# Shaping a nanobody against an Arm DNA-binding domain

A glutamate on a helix, with hydrophobic side chains on either side, is the most distinctive residue of this site. The target is the Arm DNA-binding domain-containing protein of Aliarcobacter butzleri, or a domain of it, and the binder is a nanobody. All structures and outcomes here are computed predictions, untested by experiment.

Target sequence: MASINILKDIQIKQAKPKDKNYSFNDGGGLRLKVTPGGNKIWEFYYTFNGKRRETTFKSYPIVTLENARIKRDEFLDLLAKGIDPISKNKEIKQEQLIDAQGMFLNVANE

Starting nanobody: QVQLVESGGGLVQAEGSLRLSCLVSGDTFFFLQMGWYRQAPGKQREFVARIRLAGTTEYADSVRGRFTISKDNSKKTLYLQMGSLQPEDTAVYYCRLVSDPTYWGQGTQVTVSS

Here is the predicted structure of the unmutated complex.
């Protein structure tokens, strides 16, 4: 039985770079990678249709522990429904691009 | 960047109805979650309703069957249809849009008189 929400915010703040990348697990596929340059990068690991997949959620502290967990939990919900989170993320990015174009047209009409 | 404009609050008699709107402007209308929270005087802010990324809706037990969350992508608006309103529904209602970062509206007052 895998634990979830394992990390504490203070562990992240106090994490120091080492000679190589290392990672902390938060559970449910969410990890925080610490690079030798001191970057702290959220990663999400999962299996879909028998294949191991991974994606990033961007960097701490721009993405907080709370928000990284929300992203993980939404992606876990997608997986439970048979939806690949990477594919869904591509759809969202395409819709965001369409919204930006529509927003420009709406401002022009005012 | 994203900006929120909430509207539709007001004074209504018990058993009445209101529709709250949250107009979203900026780069996107697509979020990880979209939802409504409320805060009554002297109480903590509480969850009311949300639309999850997969499209399903969730409701607090206290509003299930009376409130309906929905959205209209073409109008870039999140809605909360509130029916069978009771005095205990009196609160400031906030829309919340989860992204990086999370966005909150400034709130709209709903007052239900007996």
């Amino acid at each position: 039985m895998a634990s979830i929400n394992i990390l504490k915010d203070i562990q992240i703040k106090q994490a120091k770079p080492k000679d190589k990348n290392y990672s902390f697990n938060d559970g449910g596929g969410l990890r925080l990678k610490v690079t030798p340059g001191g970057n702290k990068i959220w990663e999400f690991y999962y299996t879909f249709n028998g294949k191991r997949r991974e994606t990033t959620f961007k960097s701490y502290p721009i993405v907080t522990l709370e928000n990284a967990r929300i992203k993980r939990d939404e992606f876990l919900d997608l997986l439970a429904k048979g939806i690949d989170p990477i594919s869904k993320n591509k759809e969202i990015k395409q819709e965001q691009l369409i919204d930006a174009q529509g927003m420009f047209l709406n401002v022009a009409n005012e | 960047q994203v900006q929120l404009v909430e509207s539709g609050g007001g004074l209504v008699q018990a058993e009445g109805s209101l529709r709250l709107s949250c107009l979203v402007s900026g780069d996107t209308f697509f979020f990880l979650q979209m939802g409504w929270y409320r805060q009554a005087p002297g109480k903590q802010r509480e969850f009311v309703a949300r639309i999850r990324l997969a499209g399903t809706t969730e409701y607090a037990d206290s509003v299930r069957g009376r409130f309906t969350i929905s959205k209209d992508n073409s109008k870039k608006t999140l809605y909360l249809q509130m029916g069978s309103l009771q005095p205990e529904d009196t609160a400031v209602y906030y829309c919340r849009l989860v992204s990086d970062p999370t966005y909150w509206g400034q709130g709209t007052q709903v007052t239900v008189s007996s």

Numbering runs sequentially along each chain and follows no antibody scheme. The glutamate is the target's E74, which the binder meets with Q33 in CDR1 and with R52 and L53 in CDR2. CDR3 lies against the target's V63, N67, I70 and K71. Every change is made in the nanobody, on the best design so far, which we call the parent sequence.

## 1. D27Q

D27, in CDR1, only grazes the target's Q96, D99 and A100. The binder with D27Q is predicted to bind about as avidly as the parent sequence, which stays.

Q27 finds no stable partner, so the charge here seems dispensable. Elsewhere, the binder's T56 gains a hydrogen bond to target D77, while R52 loses its salt bridge to D77 and L53 stops packing against E74.

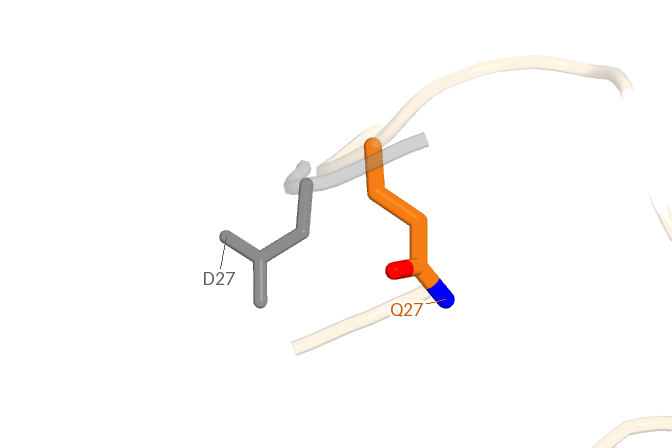
D27Q, with the old side chain gray and the new one orange; target residues, blue in these close-ups, are too distant to appear. Dashes in these pictures mark polar contacts in a single prediction; the text counts only contacts that most of the models share.

## 2. D27E, R52K and L53P

Alongside the peripheral D27, this variant changes R52, which forms salt bridges with the target's E74 and D77, and L53, which lies against E74, F75, L78 and I92 and hydrogen-bonds to E74 through its backbone. Judged against the parent sequence, the trio confers greatly diminished predicted binding and is dropped.

No reliable pose emerges. Lysine keeps the charge but loses the broad guanidinium group, and proline constrains the backbone, though this variant cannot apportion the blame.

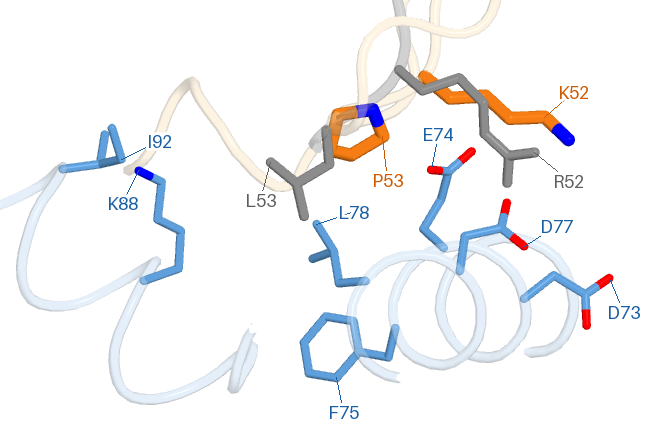
L53P and R52K with target D73, E74, F75, D77, L78, K88 and I92.

## 3. L53H

Here the leucine resting on the target's F75, L78 and I92 is changed alone. If L53H is applied, binding is expected to fall steeply, so leucine stays.

The complex cannot be placed with confidence. A flat, polar imidazole is probably a poor substitute for a branched aliphatic group on this greasy patch.

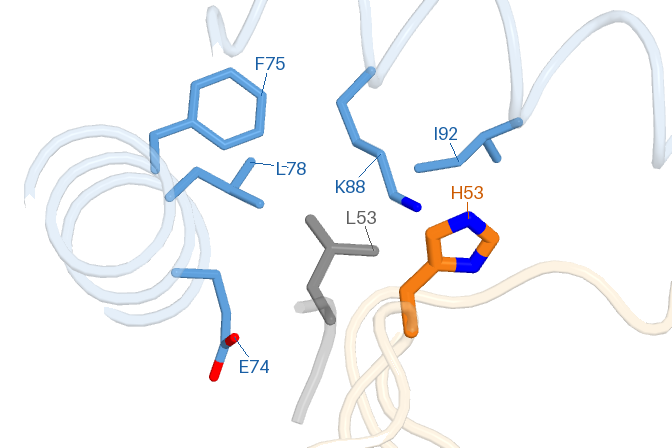
L53H, superimposed on the parent pose, with target E74, F75, L78, K88 and I92.

## 4. S99Y

The binder's S99, in CDR3, brushes the target's N67. With S99Y, the nanobody should bind about as well as the parent sequence according to the prediction, and the change is not kept.

Tyrosine also just brushes N67, so its ring apparently finds little to cover. The salt bridge from binder R52 to target D77 again disappears without evident cost.

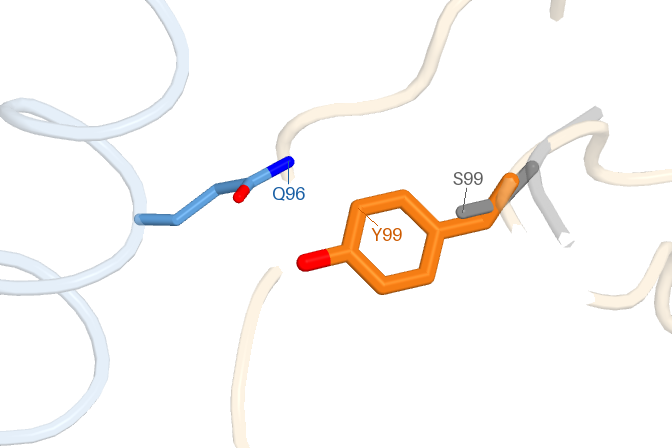
S99Y with target Q96.

## 5. G26Q

G26, at the start of CDR1, makes glancing contact with the target's M103. Relative to the parent sequence, G26Q confers essentially no change in computed binding and is set aside.

The glutamine makes no lasting contact, suggesting that this position has room for a side chain but offers this one no partner.

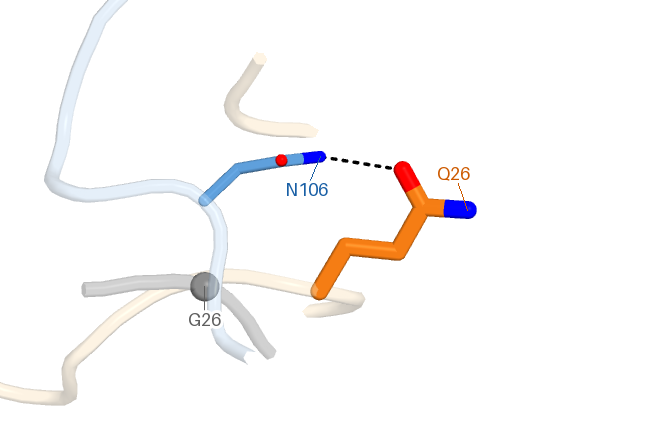
G26Q with target N106.

## 6. T28R, L32F and L53D

The binder's T28 skims the target's Q96 and D99, L32 lies against K71, and L53 covers the hydrophobic patch. With T28R, L32F and L53D applied, predicted binding drops sharply, and none is retained.

There is no trustworthy pose. Aspartate would put a negative charge on a nonpolar surface beside target E74, making it the likeliest culprit, but the other changes may contribute.

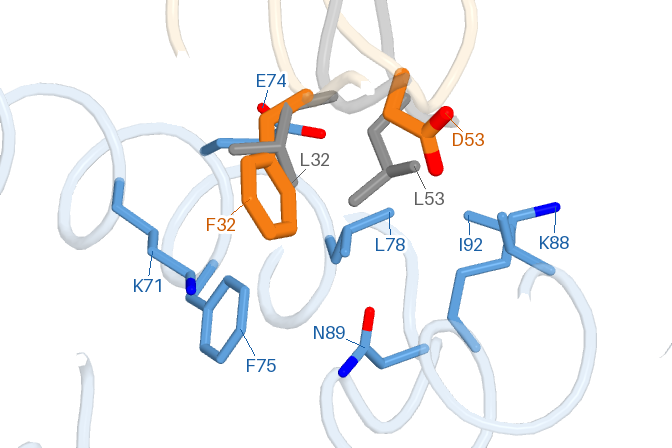
L53D and L32F with target K71, E74, F75, L78, K88, N89 and I92.

## 7. R96L

The binder's R96, at the base of CDR3, has only marginal contact with the target's I70. The R96L variant is expected to bind less avidly than the parent sequence, so arginine remains.

The pose becomes uncertain, which so faint a contact does not explain. R96 may help hold the loop in shape.

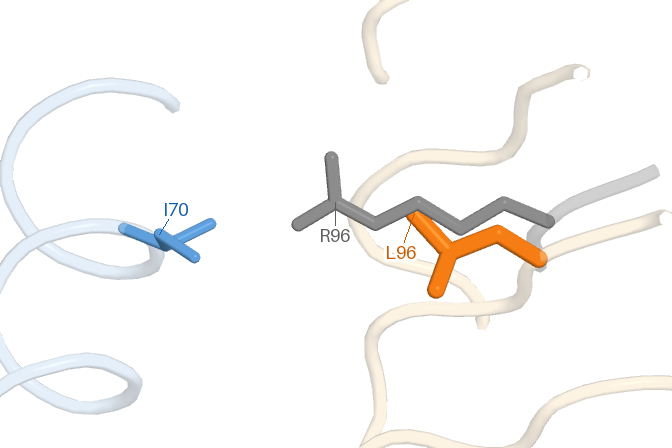
R96L with target I70.

## 8. D27H, T28H and F29Y

These CDR1 positions lightly touch the target around Q96, D99 and A100, with F29 reaching only D99. Compared with the parent sequence, the set leaves modelled binding about the same and is not carried forward.

H28 grazes target Q96 and A100, while H27 and Y29 have no settled contacts. The rings seem to be tolerated because they sit at the rim.

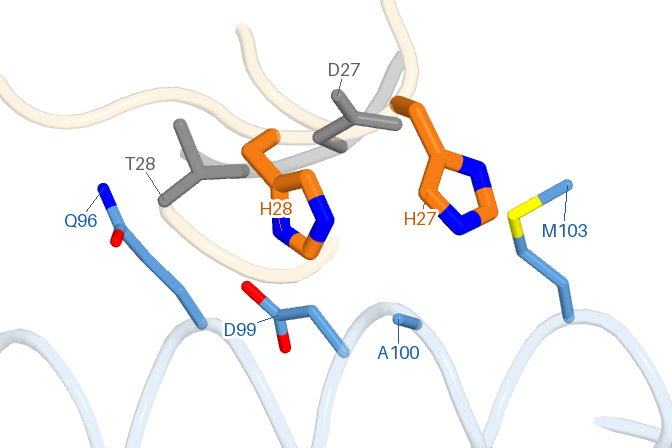
D27H and T28H with target Q96, D99, A100 and M103.

## 9. Q33Y

The binder's Q33 lies against the target's I70 and E74 and hydrogen-bonds to the glutamate. If Q33Y is introduced, binding is predicted to go down, and glutamine is kept.

No dependable pose is found. Tyrosine can donate a hydrogen bond too, but its longer, rigid side chain probably puts the donor in the wrong place.

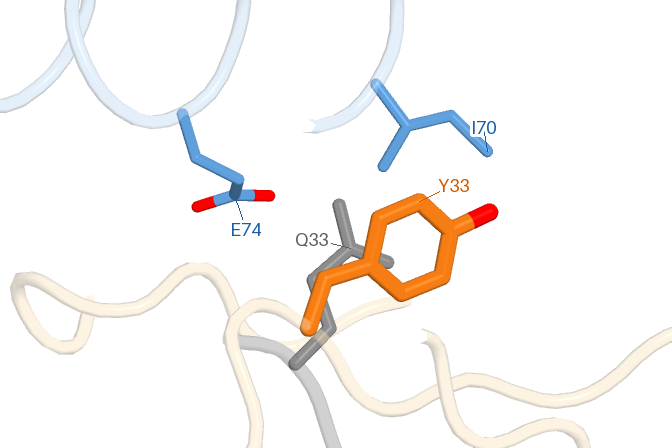
Q33Y with target I70 and E74.

## 10. L53P

This variant isolates the proline from variant 2, replacing the leucine that contacts target E74, F75, L78 and I92. The binder with L53P is predicted to bind far less avidly than the parent sequence, and it is discarded.

Again the pose is unresolved. Proline has no backbone NH and little reach, so it may sacrifice both the hydrogen bond and the hydrophobic cover. This change alone could account for variant 2, leaving R52K an open question.

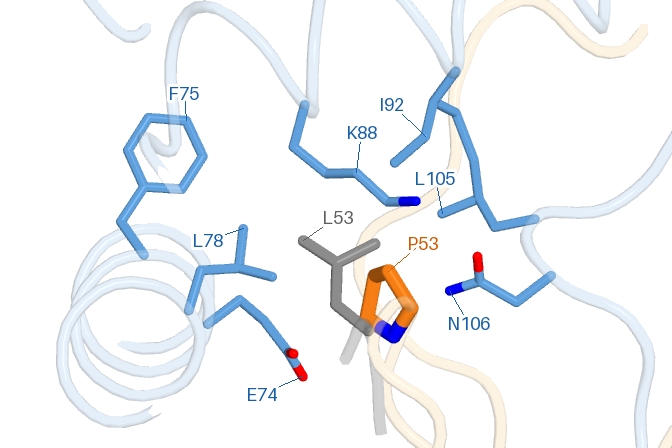
L53P with target E74, F75, L78, K88, I92, L105 and N106.

## 11. R52E

The binder's R52 pairs with the target's acidic E74 and D77. Judged against the parent sequence, R52E confers much weaker computed binding, so arginine stays.

The complex has no convincing pose. Reversing the charge presumably turns attraction to these carboxylates into repulsion.

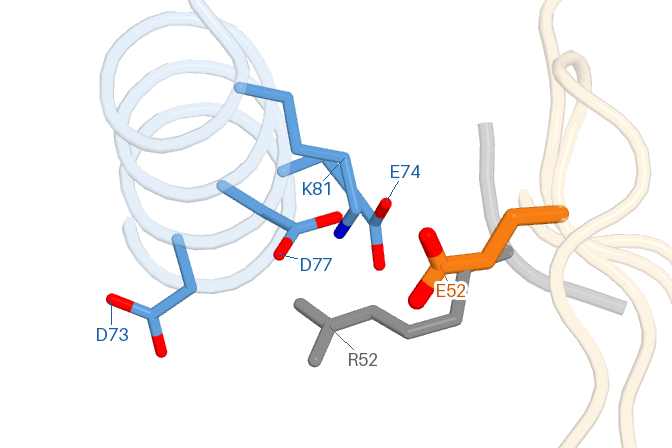
R52E, superimposed on the parent pose, with target D73, E74, D77 and K81.

## 12. F30A, L32Q and V98M

The binder's F30 rests on the target's E95 and Q96, L32 on K71, and V98 on I70. If F30A, L32Q and V98M are made together, expected binding falls a long way, and the set is rejected.

No pose is well defined. Removing a ring, making a leucine polar and lengthening a valine could each disturb the packing, and their effects cannot be separated.

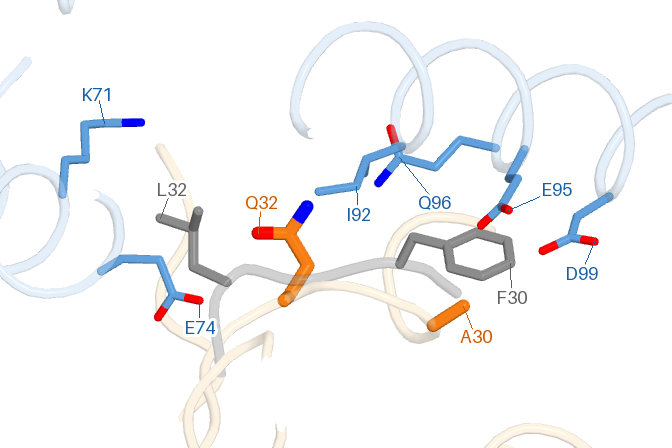
F30A and L32Q with target K71, E74, I92, E95, Q96 and D99.

## 13. F29G, F30L and M34E

In CDR1, F29 grazes the target's D99, F30 lies against E95 and Q96, and M34 has no regular target contact. The binder with F29G, F30L and M34E is predicted to bind more avidly than the parent sequence, and it becomes the new parent.

The G29 backbone hydrogen-bonds to target Q96, L30 settles on I92, and L32 gains contact with I70. E34 has no steady partner on the target. Glycine may let the loop rearrange so that leucine reaches a hydrophobic surface, but the credit belongs to the set.

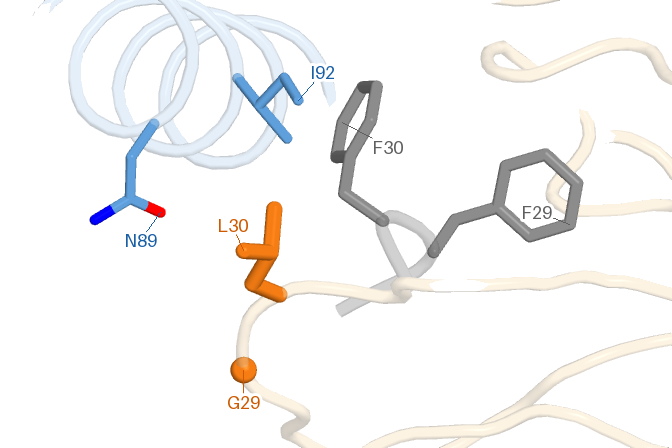
F30L and F29G, with the old binder superimposed on the new pose, beside target N89 and I92.

## 14. P101D

P101, in CDR3, just reaches the target's N67. Measured against the parent sequence by prediction, P101D confers improved binding and is carried forward.

D101 itself still only skims N67. The gains come from its neighbor D100, which now lies against target K58, forms a salt bridge with it and hydrogen-bonds to N67 through its backbone. Removing proline plausibly frees the loop, and the extra negative charge may suit the nearby lysines.

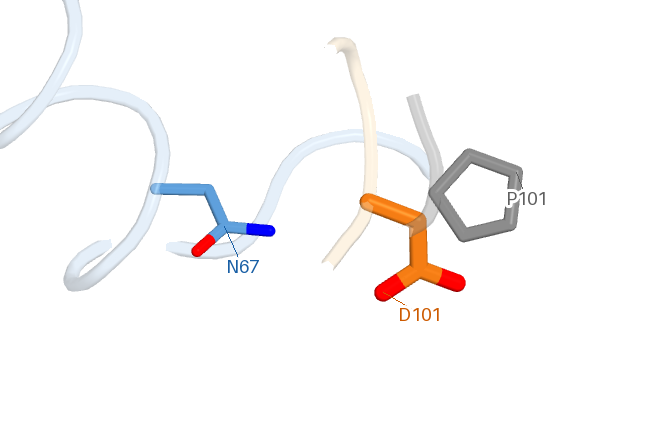
P101D with target N67.

## 15. F31V

The binder's F31 sits in CDR1 without any persistent target contact. If F31V is applied, modelled binding goes up, and this variant becomes the parent sequence.

Valine has no steady contact either, so the contacts do not explain the gain. A smaller side chain might help the loop position L30 and L32.

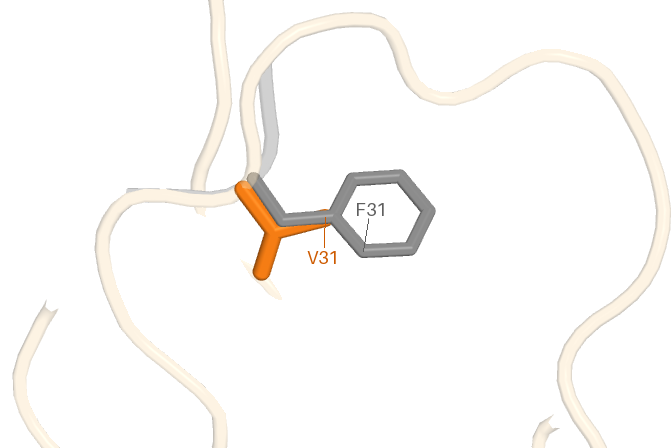
F31V, with no target residue near enough to be drawn.

## 16. Q33Y

Q33Y now meets the altered CDR1 and CDR3, where glutamine still contacts target I70 and hydrogen-bonds to E74. This binder is expected to bind far less avidly than the parent sequence, and glutamine stays.

This time the tyrosine can be placed: it lies against I70 and E74 but makes no hydrogen bond to the glutamate. Together with variant 9, that suggests packing cannot replace the polar interaction.

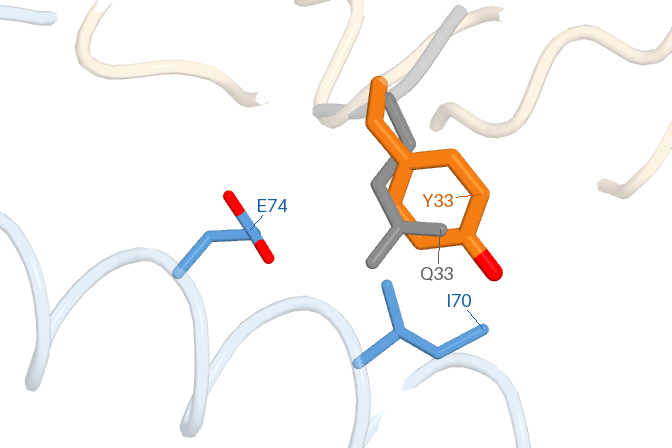
Q33Y with target I70 and E74.

## What this target asks of a binder

The best design is variant 15, carrying F29G, F30L, F31V, M34E and P101D. Its predicted binding is far better than that of the starting nanobody, and its interface is modelled with confidence.

Final nanobody: QVQLVESGGGLVQAEGSLRLSCLVSGDTGLVLQEGWYRQAPGKQREFVARIRLAGTTEYADSVRGRFTISKDNSKKTLYLQMGSLQPEDTAVYYCRLVSDDTYWGQGTQVTVSS

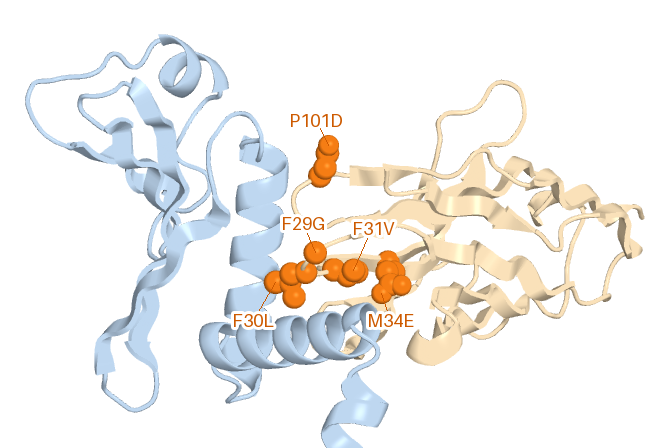
The final complex, with the target pale blue, the binder pale orange and side chains that differ from the start as orange spheres.

The predictions favor a binder that surrounds the target's E74 with a glutamine hydrogen bond from position 33, an arginine salt bridge from 52 and a backbone hydrogen bond from 53. Around this polar center they favor aliphatic side chains. In the final model, L53 covers target F75 and L78, L30 covers F75 and I92, L32 lies on I70 and K71, V98 on I70, and A54 on K81.

At the edges, the favored design uses backbone as well as side chains. Binder G29 bonds to target Q96, D100 pairs with K58 and bonds to N67, and T102 also bonds to N67. Aspartate is preferred to proline at 101 and valine to phenylalanine at 31, while the changes tried at 26, 27 and 99 offer no predicted gain.

The predictions argue against histidine, proline and probably aspartate at 53, a negative charge at 52, tyrosine at 33, and leucine in place of R96, even though that arginine hardly reaches the target.